Interviewer: The target is aconitate hydratase 2 from Gammaproteobacteria: MLADYKQHSAERAEKGIPPKPLTAEQVAQLVKLLQSAVPEEGDLLLQLLTHHVPSGVDDAAKIKAEFLDHIAQQKADSPLITREEAVRLLGTMQGDITYSH

The starting antibody Fv, numbered sequentially along each chain, is: VH: EVQLQESGPSLVKPSQTLSLTCSVTGDSRRNGAWSWIRKFPGNKLEYMGYISFKGRTKYHPSLKSRISITRDTSKNQHYLQLSSVTTEDTATYYCANYIGSYWGEGTLVTVSA VL: DIVLTQSPATLSVTPGDSVSLSCRASQSVIAFIHWYQQKSHESPRLLIKYTDELMSGIPSRFSGSGSGTDFTLSINSVETEDFGMYFCQQTFFYPKTFGGGTKLEIK

In silico complex, binder last:
């Protein structure tokens, strides 16, 4: 998933265009990778979760919000994301105007 | 390749502190969180907790008052301390990475007078 | 805590038989189930992560399926090295929990 997404992102950057938003399946895989505990991938995983998930009622956004909500409630865990980061990310999803296209 | 090995005493008296070391070899210091798991007589496994690559800990609620997981990144080691042990803490203790793809060999710790 | 119930507790088979081991969660864990094998005097070995993702080096006769609360580990044509304990683990909820195990033994 990450290698394919890095290649996709690089190809679009050569054309001066942003990568496509993550699909619901890609976000579900991203959630699994947040349990990998590989520090070198952590920043990219958090960047993808933060900036590359469609906003609103998209299935990708629902998966992201559910996962973050469970971490914020201390019902779920990841070694790569703290409770405080999960709360902050949920707050940006509710008030993030940049994704209200 | 990552390898883990537990070390420490195999016999501990009740009310004492159980202390174990996990030594990690291979390119492992940057691999994130390290866990402790124990297996009781009768094949019951319990996830005890972990320490993250940033040094944050999270513990099983039933152990929260007695457990400490710490690390020394310069030695590639992480440590388990379990205070006030009873015979119910007799188990084989394993260290593992967070996802569970690498496990130590395990060390049997018997708590007995 | 999420309770994982494995059944049967013991499964006696002859090499060559195909088997299915069940893991049932007390509430949905989506697909966050791992399967471990533990042979006598060995450490647990991760066979399958996230329901159906076979780990590198694990024989293709092992497979996993399920979602939500009901999960299955399948072994096509059991081999003599497959006998031992099998544990499921859920990793979605805190704390992580293990099932009670299924012992796969020779008939």
């Amino acid at each position: 998933m990450l290698a394919d997404y890095k290649q996709h992102s690089a190809e679009r950057a050569e054309k001066g265009i942003p990568p496509k938003p993550l699909t619901a399946e890609q976000v579900a895989q991203l959630v699994k990778l947040l349990q990998s505990a590989v520090p070198e991938e952590g920043d990219l995983l958090l960047q993808l979760l933060t900036h590359h998930v469609p906003s609103g009622v998209d299935d990708a956004a629902k998966i992201k919000a559910e996962f973050l909500d469970h971490i914020a409630q201390q019902k779920a865990d990841s070694p790569l994301i703290t409770r405080e980061e999960a709360v902050r990310l949920l707050g940006t999803m509710q008030g993030d105007i940049t994704y209200s296209h | 390749e990552v390898q883990l090995q537990e070390s420490g005493p195999s016999l501990v008296k009740p009310s004492q502190t159980l202390s174990l070391t996990c030594s990690v070899t291979g390119d492992s210091r940057r691999n994130g969180a390290w866990s402790w798991i124990r297996k009781f007589p009768g094949n019951k496994l319990e996830y005890m907790g972990y320490i993250s690559f940033k040094g944050r800990t999270k513990y099983h609620p039933s152990l929260k008052s007695r457990i400490s997981i710490t690390r020394d990144t310069s030695k590639n080691q992480h440590y388990l301390q379990l205070s006030s042990v009873t015979t119910e803490d007799t188990a084989t203790y394993y260290c593992a990475n967070y996802i569970g793809s690498y496990w130590g060999e395990g060390t049997l710790v018997t708590v007995s007078a | 805590d999420i309770v994982l119930t494995q059944s049967p507790a013991t499964l006696s088979v002859t090499p060559g038989d195909s088997v299915s081991l069940s893991c049932r969660a007390s509430q949905s864990v989506i697909a966050f189930i791992h399967w471990y094998q533990q042979k006598s005097h060995e450490s647990p070995r991760l066979l399958i992560k996230y329901t159906d993702e076979l780990m590198s080096g694990i024989p293709s006769r092992f497979s996993g399926s399920g979602s939500g609360t009901d999960f299955t580990l399948s072994i096509n044509s059991v081999e003599t090295e497959d006998f031992g304990m099998y544990f499921c683990q859920q990793t979605f909820f805190y704390p992580k929990t293990f099932g009670g195990g299924t012992k796969l033994e020779i008939k």

Designer: All structures and binding effects discussed here are computed by a model rather than measured.

Interviewer: Take heavy Ser52Thr, in CDR-H2. The starting design has no reliable pose, so the serine has no known partner. Does it help, hurt or make no difference?

Designer: It is predicted to hurt. Threonine adds a methyl group beside the hydroxyl, but the pose stays uncertain, so contacts cannot explain the drop.

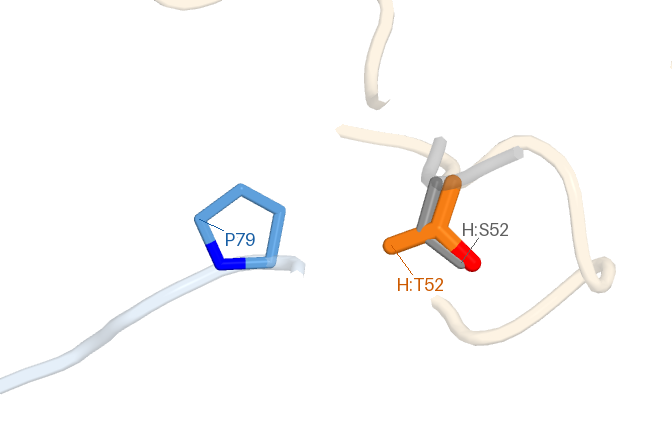
Heavy Ser52Thr near target Pro79, with the old side chain gray, the new one orange and the target blue. In every panel, a dashed line is a polar contact in that particular model; the description keeps to bonds found in a majority of the models.

Interviewer: Does heavy Tyr50Arg with heavy Ser52Met improve binding? Both sit in CDR-H2, with no contacts we can trust.

Designer: No, predicted binding gets worse. The mutant still has no settled pose, and neither substitution can be blamed separately.

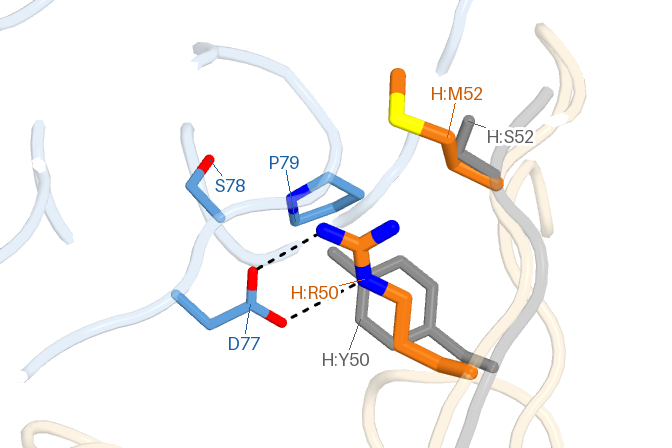
Heavy Tyr50Arg and Ser52Met with target Asp77, Ser78 and Pro79.

Interviewer: How does affinity change with heavy Tyr98Phe, in CDR-H3? This tyrosine's partners are also uncertain.

Designer: Predicted affinity falls. Only the hydroxyl is removed, so it may be useful, though without a dependable pose that is a guess. The starting design remains the reference.

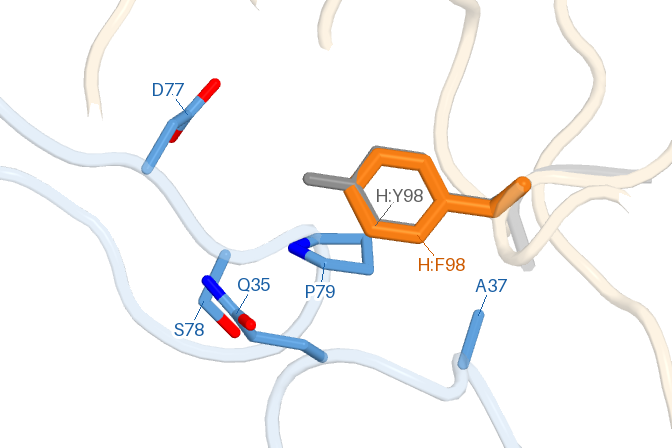
Heavy Tyr98Phe with target Gln35, Ala37, Asp77, Ser78 and Pro79.

Interviewer: What does heavy Ala33Asn do to complex formation? The alanine is in CDR-H1, again without established contacts.

Designer: Complex formation is predicted to be strongly favoured, and this mutant becomes the reference. There is now a credible pose, with the asparagine resting against target Pro79. Its longer side chain may fill space that alanine leaves empty, although that contact hardly explains so large a gain.

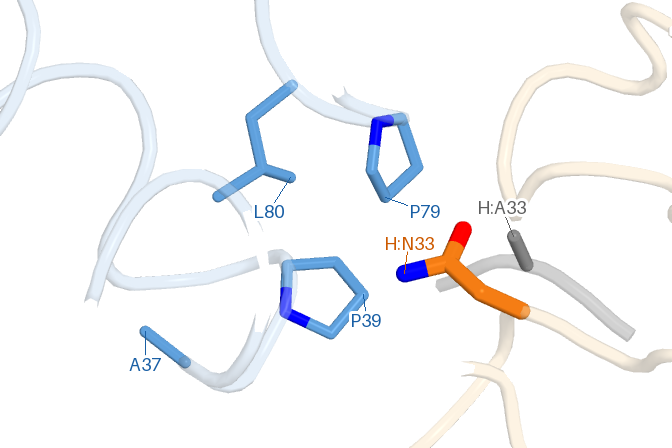
Heavy Ala33Asn with target Ala37, Pro39, Pro79 and Leu80.

Interviewer: Light Phe32, in CDR-L1, lies against target Val31, Lys32 and Gln35. Tighter or looser after Phe32Tyr?

Designer: Much looser, in the prediction. The tyrosine only grazes Val31 and Gln35. Light Thr91 loses its hydrogen bond to target Gln35, and light Phe93 leaves target His70, although heavy Asn31 gains contact with target Pro39. The spot probably suits a plain ring, with little room for a hydroxyl.

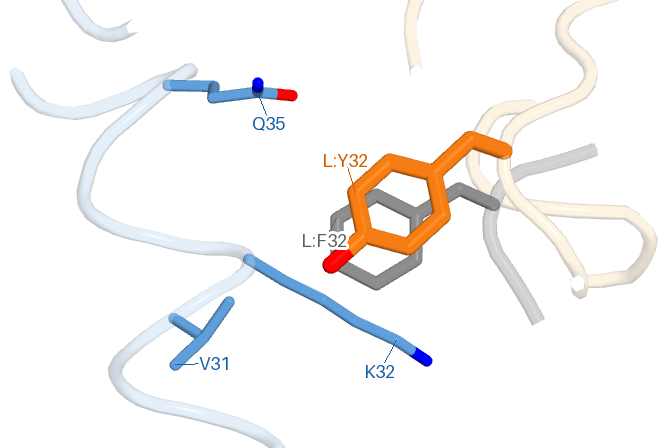
Light Phe32Tyr with target Val31, Lys32 and Gln35.

Interviewer: Light Phe92, in CDR-L3, sits against target His70. How would you rate Phe92Tyr?

Designer: It is predicted to help, and joins the reference. The ring stays against His70, and the hydroxyl now hydrogen-bonds to it. The same added group that is costly at light position 32 probably pays here because it finds a polar partner.

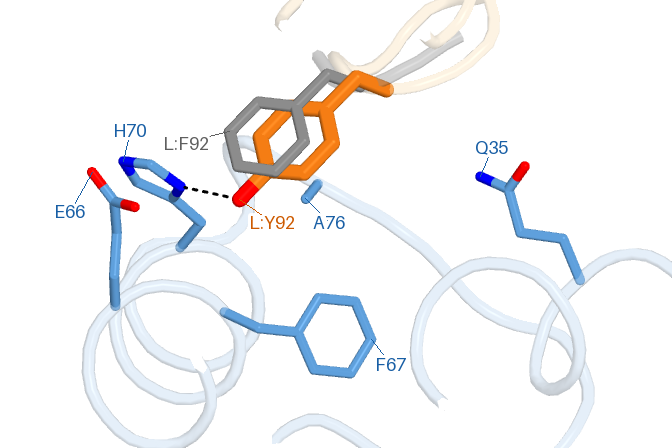
Light Phe92Tyr with target Gln35, Glu66, Phe67, His70 and Ala76.

Interviewer: Light Tyr50, in CDR-L2, leans on target Lys32 and hydrogen-bonds to its backbone and to target Gln35. Does Tyr50Arg improve binding?

Designer: No, predicted binding is far worse. Arginine still touches Lys32 and finds a hydrogen bond to target Ser36, but it loses the tyrosine's bonds and brings positive charge close to the lysine. Farther away, heavy Lys58 and Tyr98 lose their bonds to target Asp77. Losing the ring's fit probably matters, with repulsion adding to the cost.

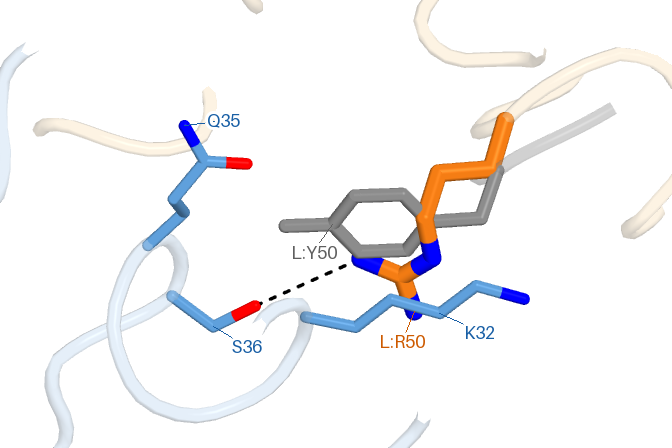
Light Tyr50Arg with target Lys32, Gln35 and Ser36.

Interviewer: Heavy Arg29, in CDR-H1, has no consistent contact with the target. What happens to affinity with Arg29Asn?

Designer: Predicted affinity holds about steady. Asparagine finds no lasting partner either, so there seems little to gain or lose. The reference keeps arginine.

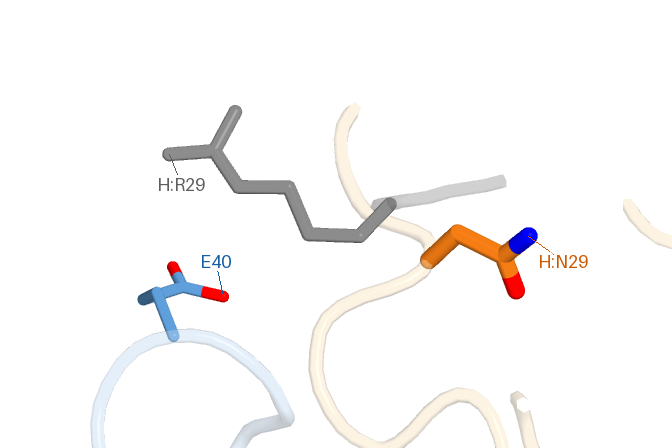
Heavy Arg29Asn with target Glu40.

Interviewer: Consider light Phe32Tyr with light Glu53Arg. The phenylalanine covers target Val31, Lys32 and Gln35, while the CDR-L2 glutamate forms a salt bridge with that lysine. What do you expect for the complex?

Designer: Its formation is predicted to be strongly disfavoured. The tyrosine touches only Lys32, and the arginine replaces an attraction with neighbouring like charges. Light Tyr50 and Thr91 also lose their hydrogen bonds to target Gln35. The charge reversal looks unhelpful, but Phe32Tyr is already very costly alone, so the arginine's share is unclear.

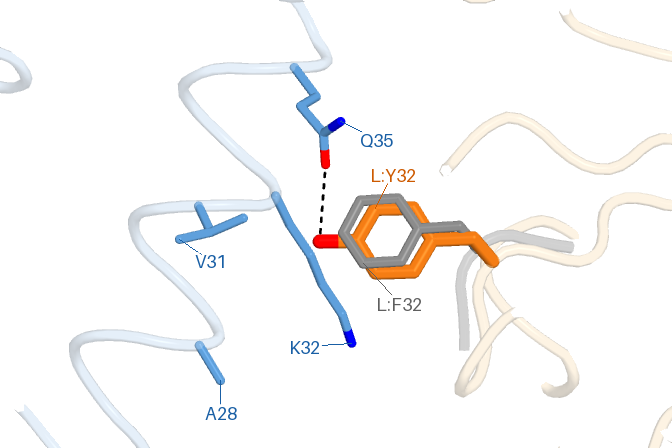
Light Phe32Tyr with target Ala28, Val31, Lys32 and Gln35.

Interviewer: Heavy Asn31, in CDR-H1, just brushes target Pro39. Heavy Lys58, in CDR-H2, lies against target Asp77 and forms a salt bridge with it. Tighter or looser with Asn31Arg and Lys58Arg together?

Designer: Tighter, by prediction, and both enter the reference. Arg31 settles against Pro39 and forms a salt bridge with target Glu40. Arg58 keeps the Asp77 interactions and adds hydrogen bonds to the backbone of target Gln74 and Ala76. Light Tyr50 also gains contact with target Ser36, and light Tyr94 with Asp77. Arginine's reach and broad, hydrogen-donating tip plausibly suit both acidic sites, but the credit belongs to the pair.

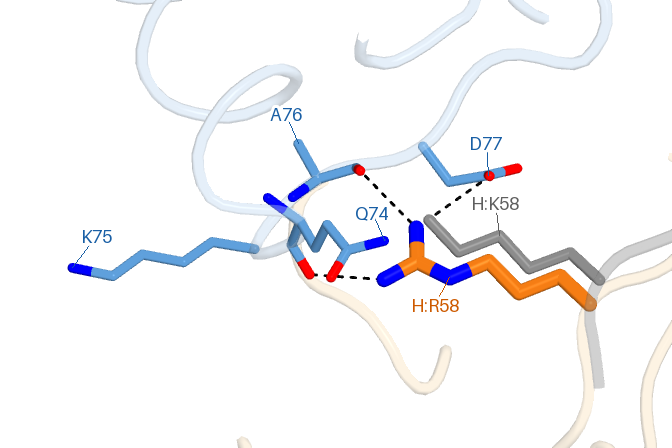
Heavy Lys58Arg with target Gln74, Lys75, Ala76 and Asp77.

Interviewer: Light Ala31, in CDR-L1, makes only glancing contact with target Lys32. Is Ala31Asp helpful, harmful or neutral?

Designer: Roughly neutral in the model, so alanine stays. The aspartate forms a salt bridge with Lys32, but heavy Arg31 slips off target Pro39 and light Tyr50 off target Ser36. Those losses, or the cost of stripping water from the charges, may cancel the gain.

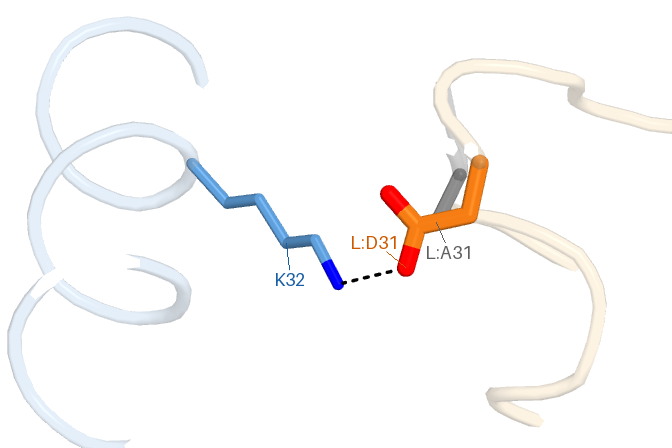
Light Ala31Asp with target Lys32.

Interviewer: Heavy Phe53, in CDR-H2, rests on target Pro39 and Leu80. Light Tyr50 touches target Lys32 and Ser36, bonding to the lysine's backbone and to Gln35. Does heavy Phe53Lys with light Tyr50Gln improve binding?

Designer: No, it makes predicted binding much worse. The new lysine keeps Pro39 but loses Leu80, and the glutamine holds only target Lys32. Heavy Tyr98 also shifts from target Gln35 and Asp77 toward Ala37. Both substitutions trade a broad ring for a flexible polar chain, which likely fits less well, but this mutant cannot separate their effects.

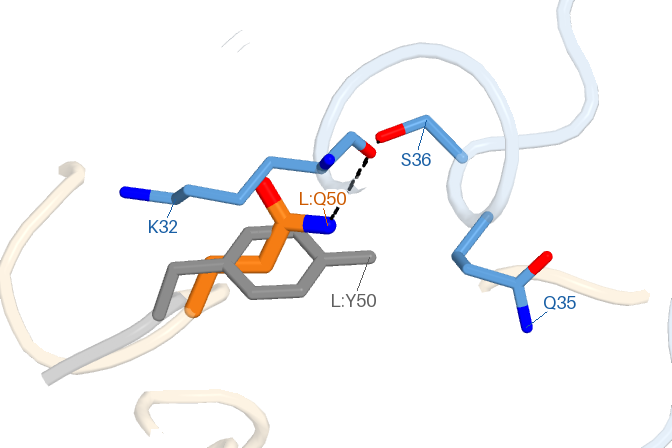
Light Tyr50Gln with target Lys32, Gln35 and Ser36.

Interviewer: Starting from the same tyrosine contacts with target Lys32, Gln35 and Ser36, how does affinity respond to light Tyr50Glu?

Designer: Predicted affinity falls, and the reference stands. Glutamate lies against Lys32, but makes no salt bridge and none of the tyrosine's hydrogen bonds. Light Thr91 and heavy Tyr98 also let go of target Gln35. A complementary charge apparently cannot replace the ring and its hydroxyl.

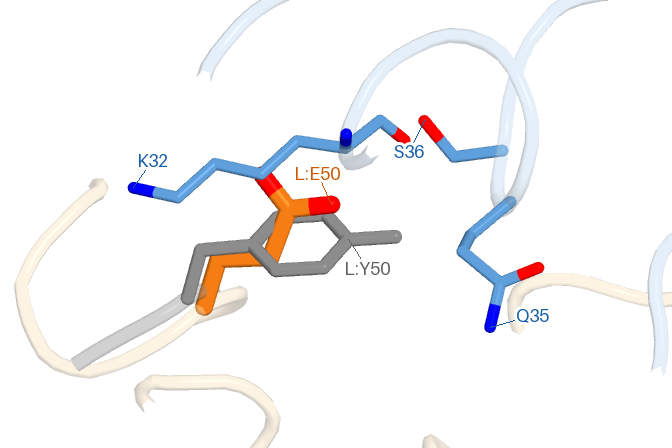
Light Tyr50Glu with target Lys32, Gln35 and Ser36.

Interviewer: What would light Phe32Ser do to complex formation, given that ring's contacts with target Val31, Lys32 and Gln35?

Designer: The model disfavours it. Serine scarcely reaches Gln35, and the neighbours rearrange: light Tyr50 trades its bond to target Gln35 for one to the Ser36 backbone, and heavy Tyr98 loses target Gln35 and Asp77. Serine seems too small and tyrosine too long or polar, so phenylalanine stays.

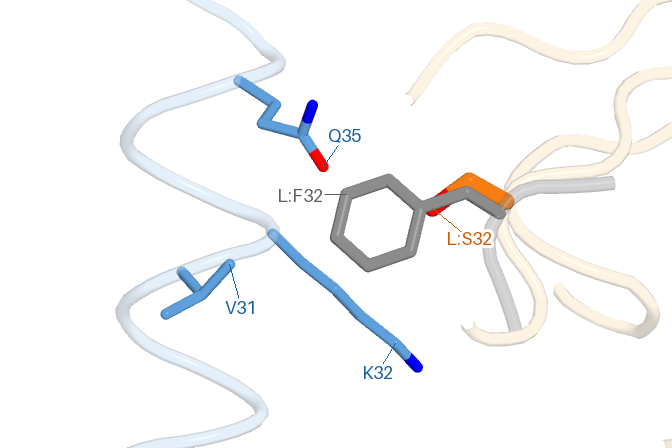
Light Phe32Ser with target Val31, Lys32 and Gln35.

Interviewer: Tighter or looser with light Tyr50Gln alone, replacing the ring that spans target Lys32, Gln35 and Ser36?

Designer: The prediction is much looser. Glutamine keeps the contact and backbone hydrogen bond with Lys32, but loses Gln35 and Ser36. This substitution is enough for a large drop, so the earlier pair says little about heavy Phe53Lys. Every replacement tried here loses the bond to Gln35, which suggests that tyrosine's shape and reach matter.

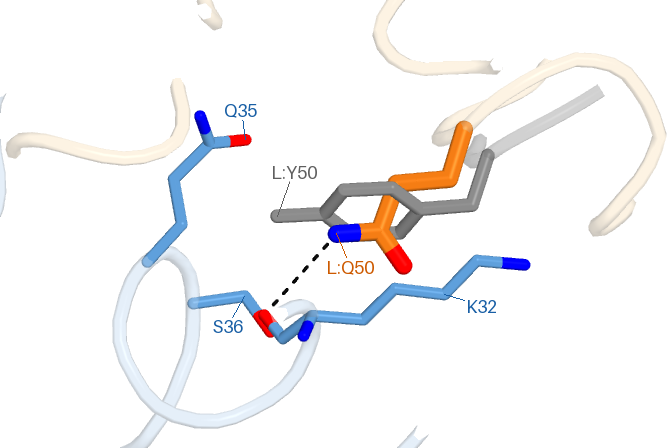
Light Tyr50Gln alone with target Lys32, Gln35 and Ser36.

Interviewer: Which design comes out best overall?

Designer: The reference carrying heavy Asn31Arg, Ala33Asn and Lys58Arg with light Phe92Tyr. It has a confidently modelled interface and far better predicted binding than the start: VH: EVQLQESGPSLVKPSQTLSLTCSVTGDSRRRGNWSWIRKFPGNKLEYMGYISFKGRTRYHPSLKSRISITRDTSKNQHYLQLSSVTTEDTATYYCANYIGSYWGEGTLVTVSA VL: DIVLTQSPATLSVTPGDSVSLSCRASQSVIAFIHWYQQKSHESPRLLIKYTDELMSGIPSRFSGSGSGTDFTLSINSVETEDFGMYFCQQTYFYPKTFGGGTKLEIK

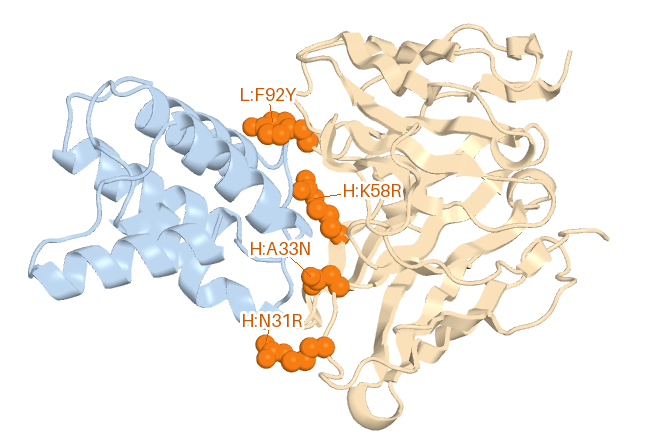
The final complex, with the target pale blue, the binder pale orange and side chains that differ from the start as orange spheres.

Interviewer: What does this target want from a binder?

Designer: Along the target helix bearing Val31, Lys32, Gln35 and Ser36, the predictions favour well-fitted rings: light Phe32, and light Tyr50 with its hydrogen bonds. Light Glu53 pairs with Lys32, and light Thr91 bonds to Gln35. At target His70, they favour a ring that can also hydrogen-bond, light Tyr92.

On the target loop from Gln74 to Leu80, they favour positive charge and hydrogen-bond donors around Asp77, supplied by heavy Arg56, Arg58, Tyr50 and Tyr98. Heavy Asn33, the largest gain, sits against target Pro79, while heavy Phe53 covers target Pro39 and Leu80. Target Glu40 pairs with heavy Arg31 and, in the final model, heavy Arg29, although replacing the latter earlier makes little difference.

The predictions argue against replacing light Phe32 or Tyr50, disturbing the bonds around target Gln35 and, less certainly, placing positive charge beside target Lys32. An added hydroxyl or salt bridge appears worthwhile only when the surrounding fit survives.